The target is a Peptidase M15A C-terminal domain-containing protein from Bacteroidota.

Target sequence: MKRLLVYSLTLLLTSYAHFSVAAQSARYRAQLNIARQHGVPVLKSNAQLKTYVSKKKLTRVSSGKGYRVRGLDYSQPYLVPRAKTVLSQLAKAFYAKTGSTFTVTSLTRTTGSQNRLRRVNGNAVSGVSSHNYGSSFDISYVRFNGRKAPNSRLERALHAVLADFQARGQLLYIKEYHVSCFHVTAR

Starting binder: DEDEDEEDREYGLYMMYMFLLRNGMPKEKLESMLQQNPDELLDEYEEFLRRNFGDDDDDDERFRFF

This is the structural model for those sequences.
Amino acid sequence: MKRLLVYSLTLLLTSYAHFSVAAQSARYRAQLNIARQHGVPVLKSNAQLKTYVSKKKLTRVSSGKGYRVRGLDYSQPYLVPRAKTVLSQLAKAFYAKTGSTFTVTSLTRTTGSQNRLRRVNGNAVSGVSSHNYGSSFDISYVRFNGRKAPNSRLERALHAVLADFQARGQLLYIKEYHVSCFHVTAR
Amino acid sequence: DEDEDEEDREYGLYMMYMFLLRNGMPKEKLESMLQQNPDELLDEYEEFLRRNFGDDDDDDERFRFF
């Protein structure tokens, strides 16, 4: 088992890394494709974002039933209305299942904010993020009930609710192990 | 889907590997950790974040790739 896993990771860093990256690129491309379909362009600046808020194309996101919003150092607390609806329904389903809240750790980013992120994180993409369209949000799978409190039962429950919503065509998600979050885009 | 979960995990390990490599960890050391115990890569990644960016903040927005 361990030797096969190491061999697989070595292949990932040579042959399998190219294959795995291509597969993940397709999943992120699907996220971008649905993200752009909500009538909001790639947001470049906070001024542009405010324009779309005034047009009711973006709406404010605050903590609500089943979820908290935390630490938006590189994003703004807004989503397209459809994405806020999906977040709210997702959080209600999670709360109904578990009696607990999850934590949203990223919302809408402008390309200006993405550039600030790249200055402290060289691994952040230089191109368009699905967060730039206002229809994506990140959910921590290690923060529950308002604090960092890893819990495998709650993590599995969150994953199961996301998988159900995806199977019903409400969203696409990717589990991002390297940042302990689910990357979610509303359909 | 269990296949998507394994793909996500493998990609996460790849991203951690690349992060540490770009931040100066020798390739031979990274490969030695993977050969002996892949959990060591995760531990080293978490230790690097803690040492350089503060405790228990691996879900912090500043670490997003996407």

Nothing here is measured in the lab: all structures and binding effects are computational predictions.

## F19Y+R64E

The binder's Phe19 rests against target Asn123, while its Arg64 hydrogen-bonds to Thr105 and Asn121 and forms a salt bridge with Asp138. Adding F19Y+R64E should make binding weaker, so the starting binder remains the parent sequence.

Tyr19 only grazes the target, and Glu64 puts a negative charge beside target Asp138. Trading attraction for repulsion may contribute to the loss.

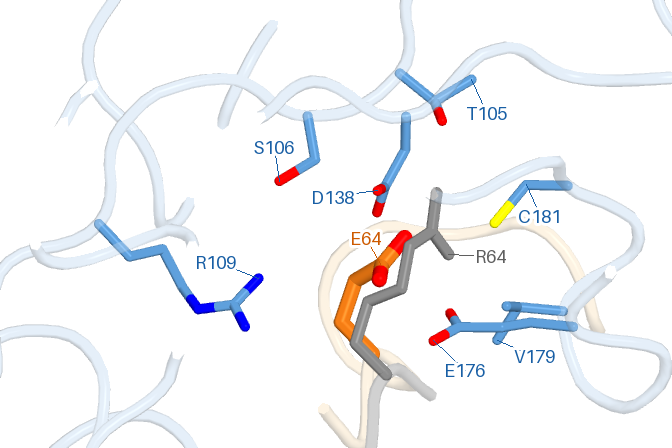
R64E near target Thr105, Arg109 and Asp138, with the old side chain gray, the new one orange and target residues blue. These views use one predicted model apiece and draw its polar contacts as dashes; the description keeps to bonds found in a majority of the models.

## E4N+E61K

Binder Glu4 lies against target Arg27. Binder Glu61 nestles among Leu72, Tyr74 and Ser106, with several hydrogen bonds and a salt bridge to Arg109. The E4N+E61K mutant should bind more avidly than the parent sequence, and takes its place.

Asn4 still touches Arg27, but Lys61 has no lasting contact, and the binder shifts on the target. The new pose may matter, since the local contacts don't explain the gain.

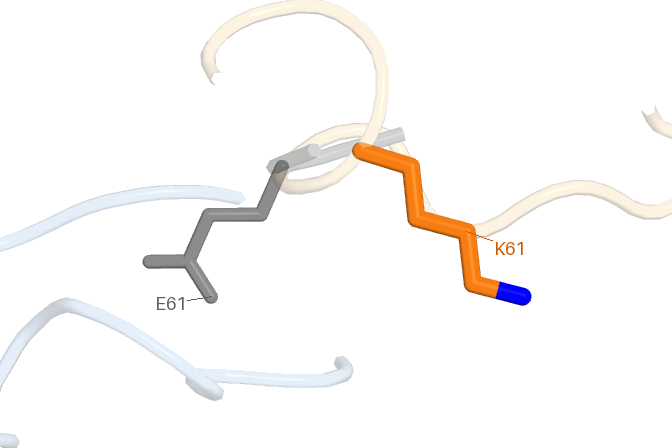
E61K, with the old binder overlaid on the new pose and no target residue near enough to draw.

## D8N+Y17T

In the binder's first helix, Asp8 forms a salt bridge with target Arg27 and hydrogen-bonds to Gln24 and the Lys175 backbone. Binder Tyr17 has no stable partner. Under D8N+Y17T, the interface is predicted to become much weaker, and both swaps are dropped.

Thr17 reaches target Leu13. Asn8 hydrogen-bonds to Gln24 and Arg27 but loses the salt bridge and the hold on Lys175, a plausible cost of removing the charge.

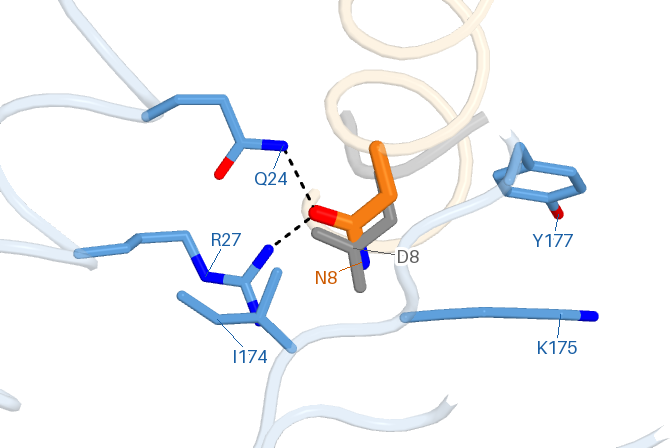
D8N beside target Gln24, Arg27 and Lys175.

## D5E+G12S+Q35F

Binder Asp5 and Gly12 only brush the target, around His159, Tyr177 and His178, and Gln35 in the second helix makes no consistent contact. What D5E+G12S+Q35F does in the model is boost binding, giving a new parent sequence.

Glu5 forms a salt bridge with target Lys175, Ser12 hydrogen-bonds to His178 and the Tyr177 backbone, and Phe35 settles against hydrophobic Leu9 and Leu13. Any of these could help.

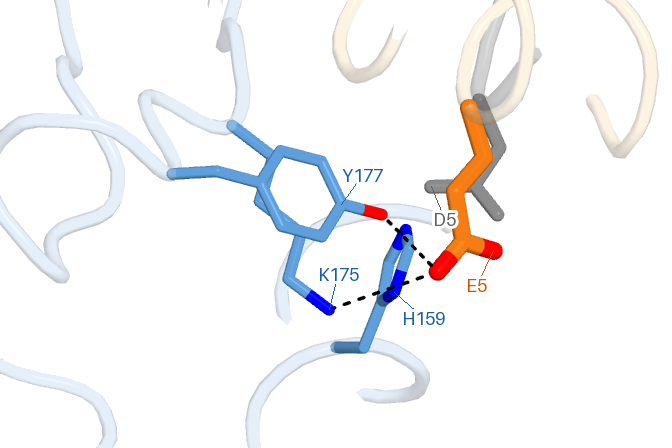
D5E among target His159, Lys175 and Tyr177.

## N4A+D55S+F66M

Binder Asn4 touches target Arg27, and Asp55 skims Lys148. The binder's terminal Phe66 lies against His178 and Val179, with a backbone hydrogen bond to Val125. There is reason to expect that N4A+D55S+F66M makes binding much weaker, so the parent sequence stays.

Ala4 hardly reaches Arg27, Ser55 has no steady partner, and Met66 keeps only Val179. All three lose contact, leaving the blame hard to assign.

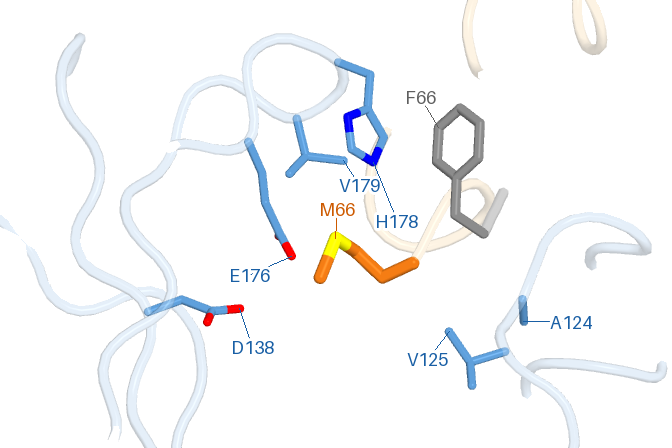
F66M near target Val125, His178 and Val179.

## Y11F+R64S

Binder Tyr11 touches target Val21, Gln24, Tyr28 and His178. Binder Arg64 now leans on Leu117 and hydrogen-bonds through its backbone to Asn121. Bearing Y11F+R64S, the binder is predicted to bind far less strongly, and the mutant is set aside.

Phe11 keeps only Val21 and Gln24, and little Ser64 scarcely meets the target. Either the missing tyrosine hydroxyl or the loss of arginine could be responsible.

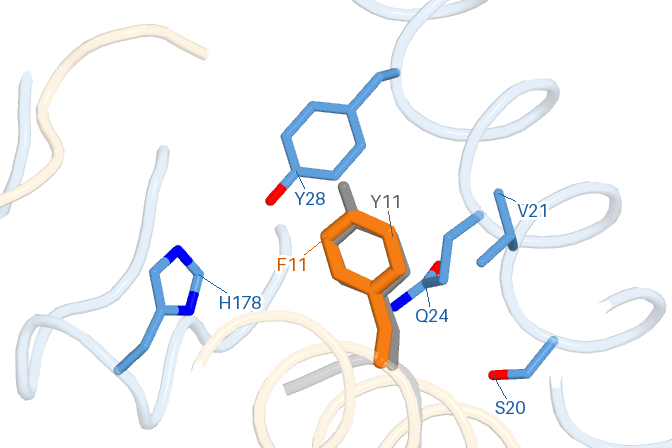
Y11F among target Val21, Gln24, Tyr28 and His178.

## E7I+M15L

In the binder's first helix, Glu7 sits at the fringe of target Gln24 and Arg27, and Met15 rests on His178. Adding E7I+M15L should make binding tighter, and this becomes the parent sequence.

Leu15 keeps the His178 contact, while Ile7 fits against Ala23, Gln24 and Arg27. Long polar side chains have greasy stems, which may suit isoleucine, though neither swap is tested alone.

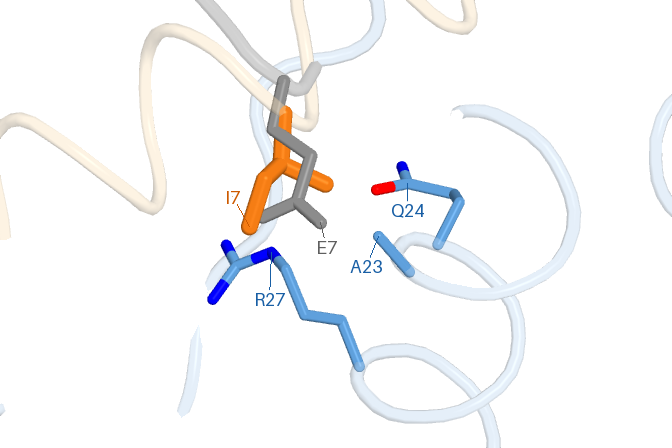
E7I against target Ala23, Gln24 and Arg27.

## D60E

Asp60, in the binder's fourth helix, hydrogen-bonds to the backbone of target Asp73 and Tyr74, close to Asp73's own negative charge. The D60E mutant should bind more avidly than the parent sequence, and is carried forward.

Glu60 keeps those bonds and that like-charged neighbor, but also nestles among target Leu72, Tyr74 and Ser106, hydrogen-bonds to Ser75 and Ser106, and forms a salt bridge with Arg109. One extra methylene apparently lets it fill the pocket that binder Glu61 once occupied.

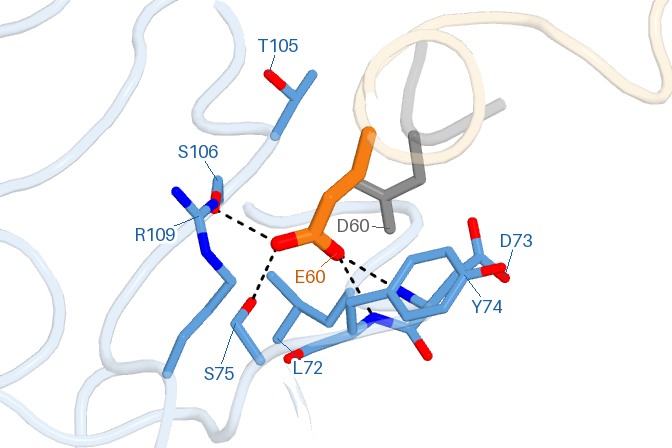
D60E with target Leu72, Asp73, Tyr74, Ser75, Ser106 and Arg109.

## E5D

By now, binder Glu5 simply rests against target His159. Under E5D, the modelled interface becomes neither appreciably stronger nor weaker, so Glu5 stays.

Asp5 hydrogen-bonds to the same histidine, and either acid seems adequate. This hints that the earlier triple swap owed more to Ser12 or Phe35.

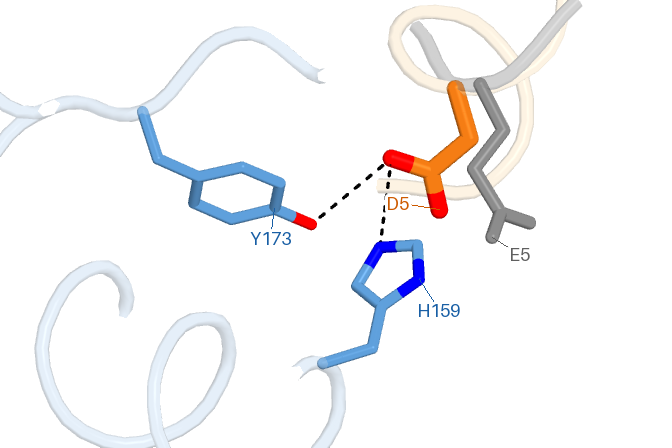
E5D near target His159 and Tyr173.

## L15F+K61L+R64K

Binder Leu15, Lys61 and Arg64 touch target His178, Asp73 and Tyr74, respectively. What L15F+K61L+R64K does, according to the prediction, is sharply reduce binding. None of the swaps is kept.

Phe15 and Leu61 lose their partners, while Lys64 hydrogen-bonds to target Tyr74 and touches Val120. A ring may fit poorly at 15, and leucine cannot complement Asp73's charge, but the effects can't be separated.

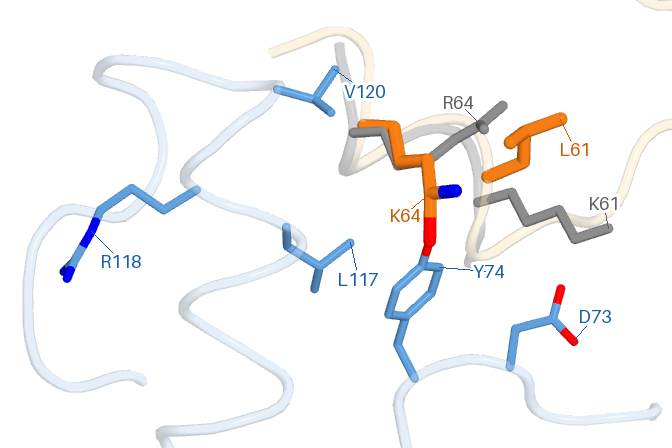
R64K and K61L near target Asp73, Tyr74 and Val120.

## E31D+F35M

In the binder's second helix, Glu31 grazes target Leu9 and Leu13, and Phe35 covers Leu12, Leu13 and Tyr16. There is reason to expect that E31D+F35M leaves binding about the same, and the parent sequence is retained.

Asp31 lies against target Leu9 and Leu13, and Met35 moves to Leu9. This greasy stretch may tolerate different packing arrangements, or the swaps may offset each other.

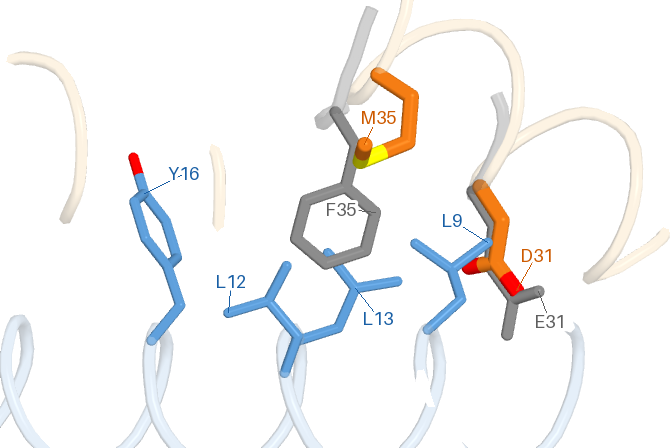
F35M and E31D along target Leu9, Leu12, Leu13 and Tyr16.

## L15H+R64L

Binder Leu15 sits against target His178, and binder Arg64 against Tyr74. Bearing L15H+R64L, the binder is expected to bind less strongly, so neither swap is adopted.

His15 loses its contact, as Phe15 did, again suggesting a poor site for a ring. Leu64 finds target Leu117 and Val120, but binder Glu60 loses its salt bridge to Arg109, which may also count.

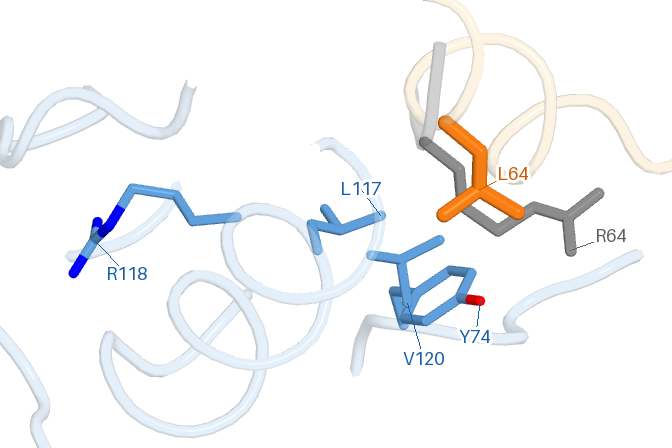
R64L near target Tyr74, Leu117 and Val120.

## D8E

Binder Asp8 links target Gln24 and Arg27 with Ile174 and Lys175. Adding D8E should make binding weaker, so Asp8 stays.

Glu8 keeps the salt bridge and the Lys175 backbone bond but loses its hydrogen bond to Gln24. Nearby, binder Asn4 loses its hydrogen bond to Arg27, and Ile7 slips off that residue. Taken with the Asn8 mutant, this suggests the site needs both a negative charge and a short reach.

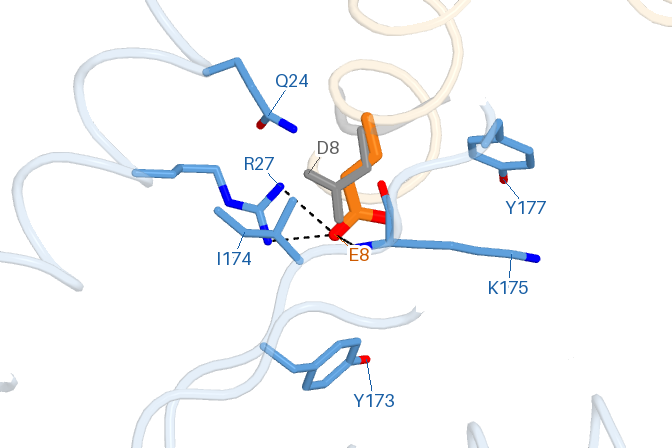
D8E between target Gln24, Arg27, Ile174 and Lys175.

## Y11F

Binder Tyr11 currently touches just target Val21 and Gln24. The Y11F mutant should bind about as well as the parent sequence, which keeps its tyrosine.

Phe11 makes the same contacts, so the hydroxyl looks dispensable here. That points toward R64S in the earlier Y11F+R64S loss, although Tyr11 had more partners then.

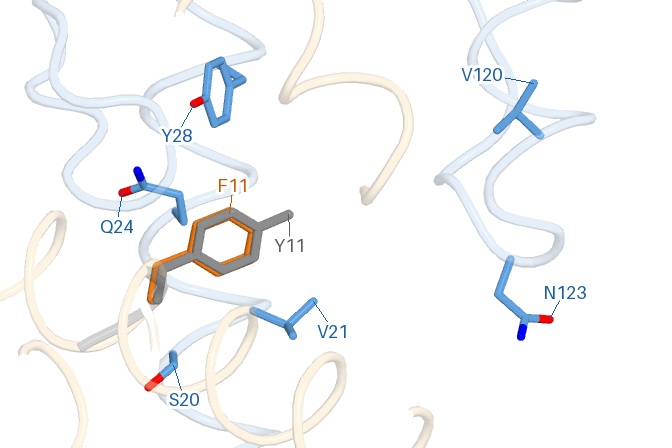
Y11F beside target Val21 and Gln24.

## N4R+F66M

Binder Asn4 hydrogen-bonds to target Arg27, and binder Phe66 rests on His178. Under N4R+F66M, the interface is expected to become far weaker, and the mutant is discarded.

Arg4 replaces the hydrogen bond with a positive charge next to Arg27, a likely penalty. Met66 still touches His178, but binder Asp58 loses its salt bridges to target Arg143 and Lys148.

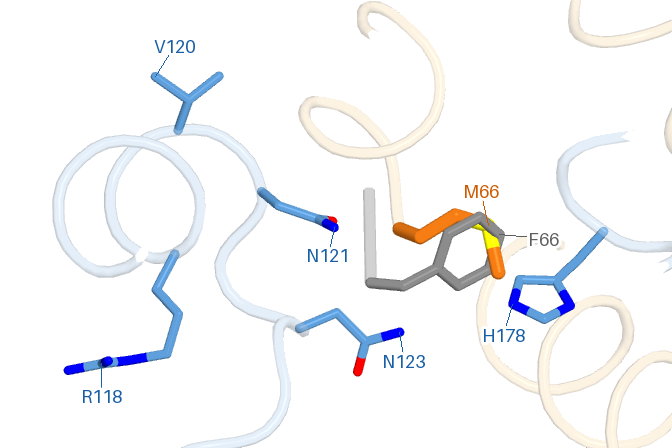
F66M near target Asn121, Asn123 and His178.

## Y45R+F66M

Tyr45, in the binder's third helix, touches target His178 and hydrogen-bonds to its backbone. Binder Phe66 leans on the same histidine. The predicted effect of Y45R+F66M is to greatly reduce binding, so the parent sequence stands.

Arg45 preserves both contacts, but the pose shifts and Met66 only brushes target Gln114 and Val125. All three mutants containing F66M fare much worse, which implicates the lost ring without isolating it.

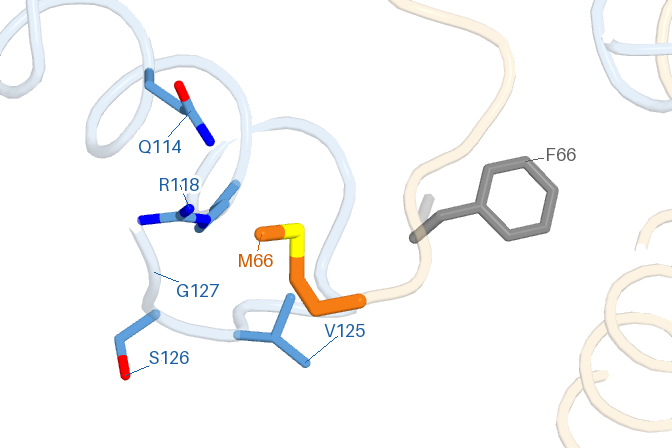
F66M near target Gln114 and Val125, with the old binder overlaid on the new pose.

## What the predictions favor

The best design carries E4N+D5E+E7I+G12S+M15L+Q35F+D60E+E61K. It is predicted to bind far better than the starting binder, with a confidently modelled interface.

Final binder: DEDNEEIDREYSLYLMYMFLLRNGMPKEKLESMLFQNPDELLDEYEEFLRRNFGDDDDDEKRFRFF

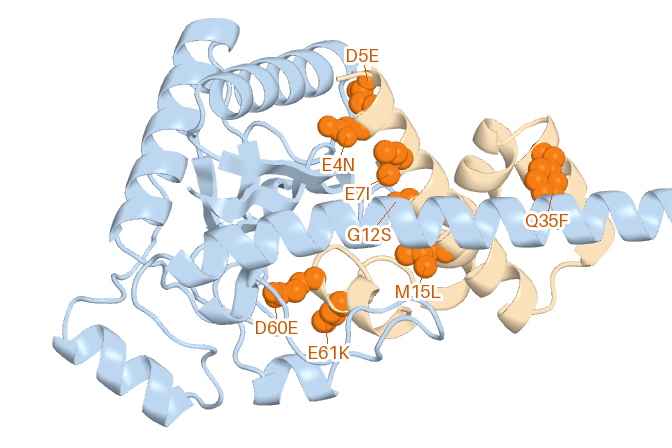
The final complex, with the target pale blue, the binder pale orange and side chains that differ from the start as orange spheres.

The clearest preferences are for two acids of the right length on the binder: aspartate at 8, between target Gln24, Arg27 and Lys175, and glutamate at 60, reaching Ser75, Ser106 and Arg109. Binder Asp58 and Asp59, never varied, add salt bridges to target Arg70, Arg143 and Lys148.

Combined swaps give softer support for Asn4 and Ile7 against target Arg27, a small hydrogen-bonding Ser12 at Tyr177 and His178, aliphatic Leu15 on His178, and Lys61 beside Asp73. Hydrophobic Phe35 covers the target's leucine-rich helix, though methionine passes there alongside Asp31. Position 11 accepts tyrosine or phenylalanine, and position 5 either acid.

The predictions argue against lengthening Asp8 and, less directly, against neutralizing it, putting a positive charge at 4 or placing a ring at 15. They also favor keeping Tyr45, Arg64 and Phe66, since every mutant replacing one fares worse, though always in company with other swaps.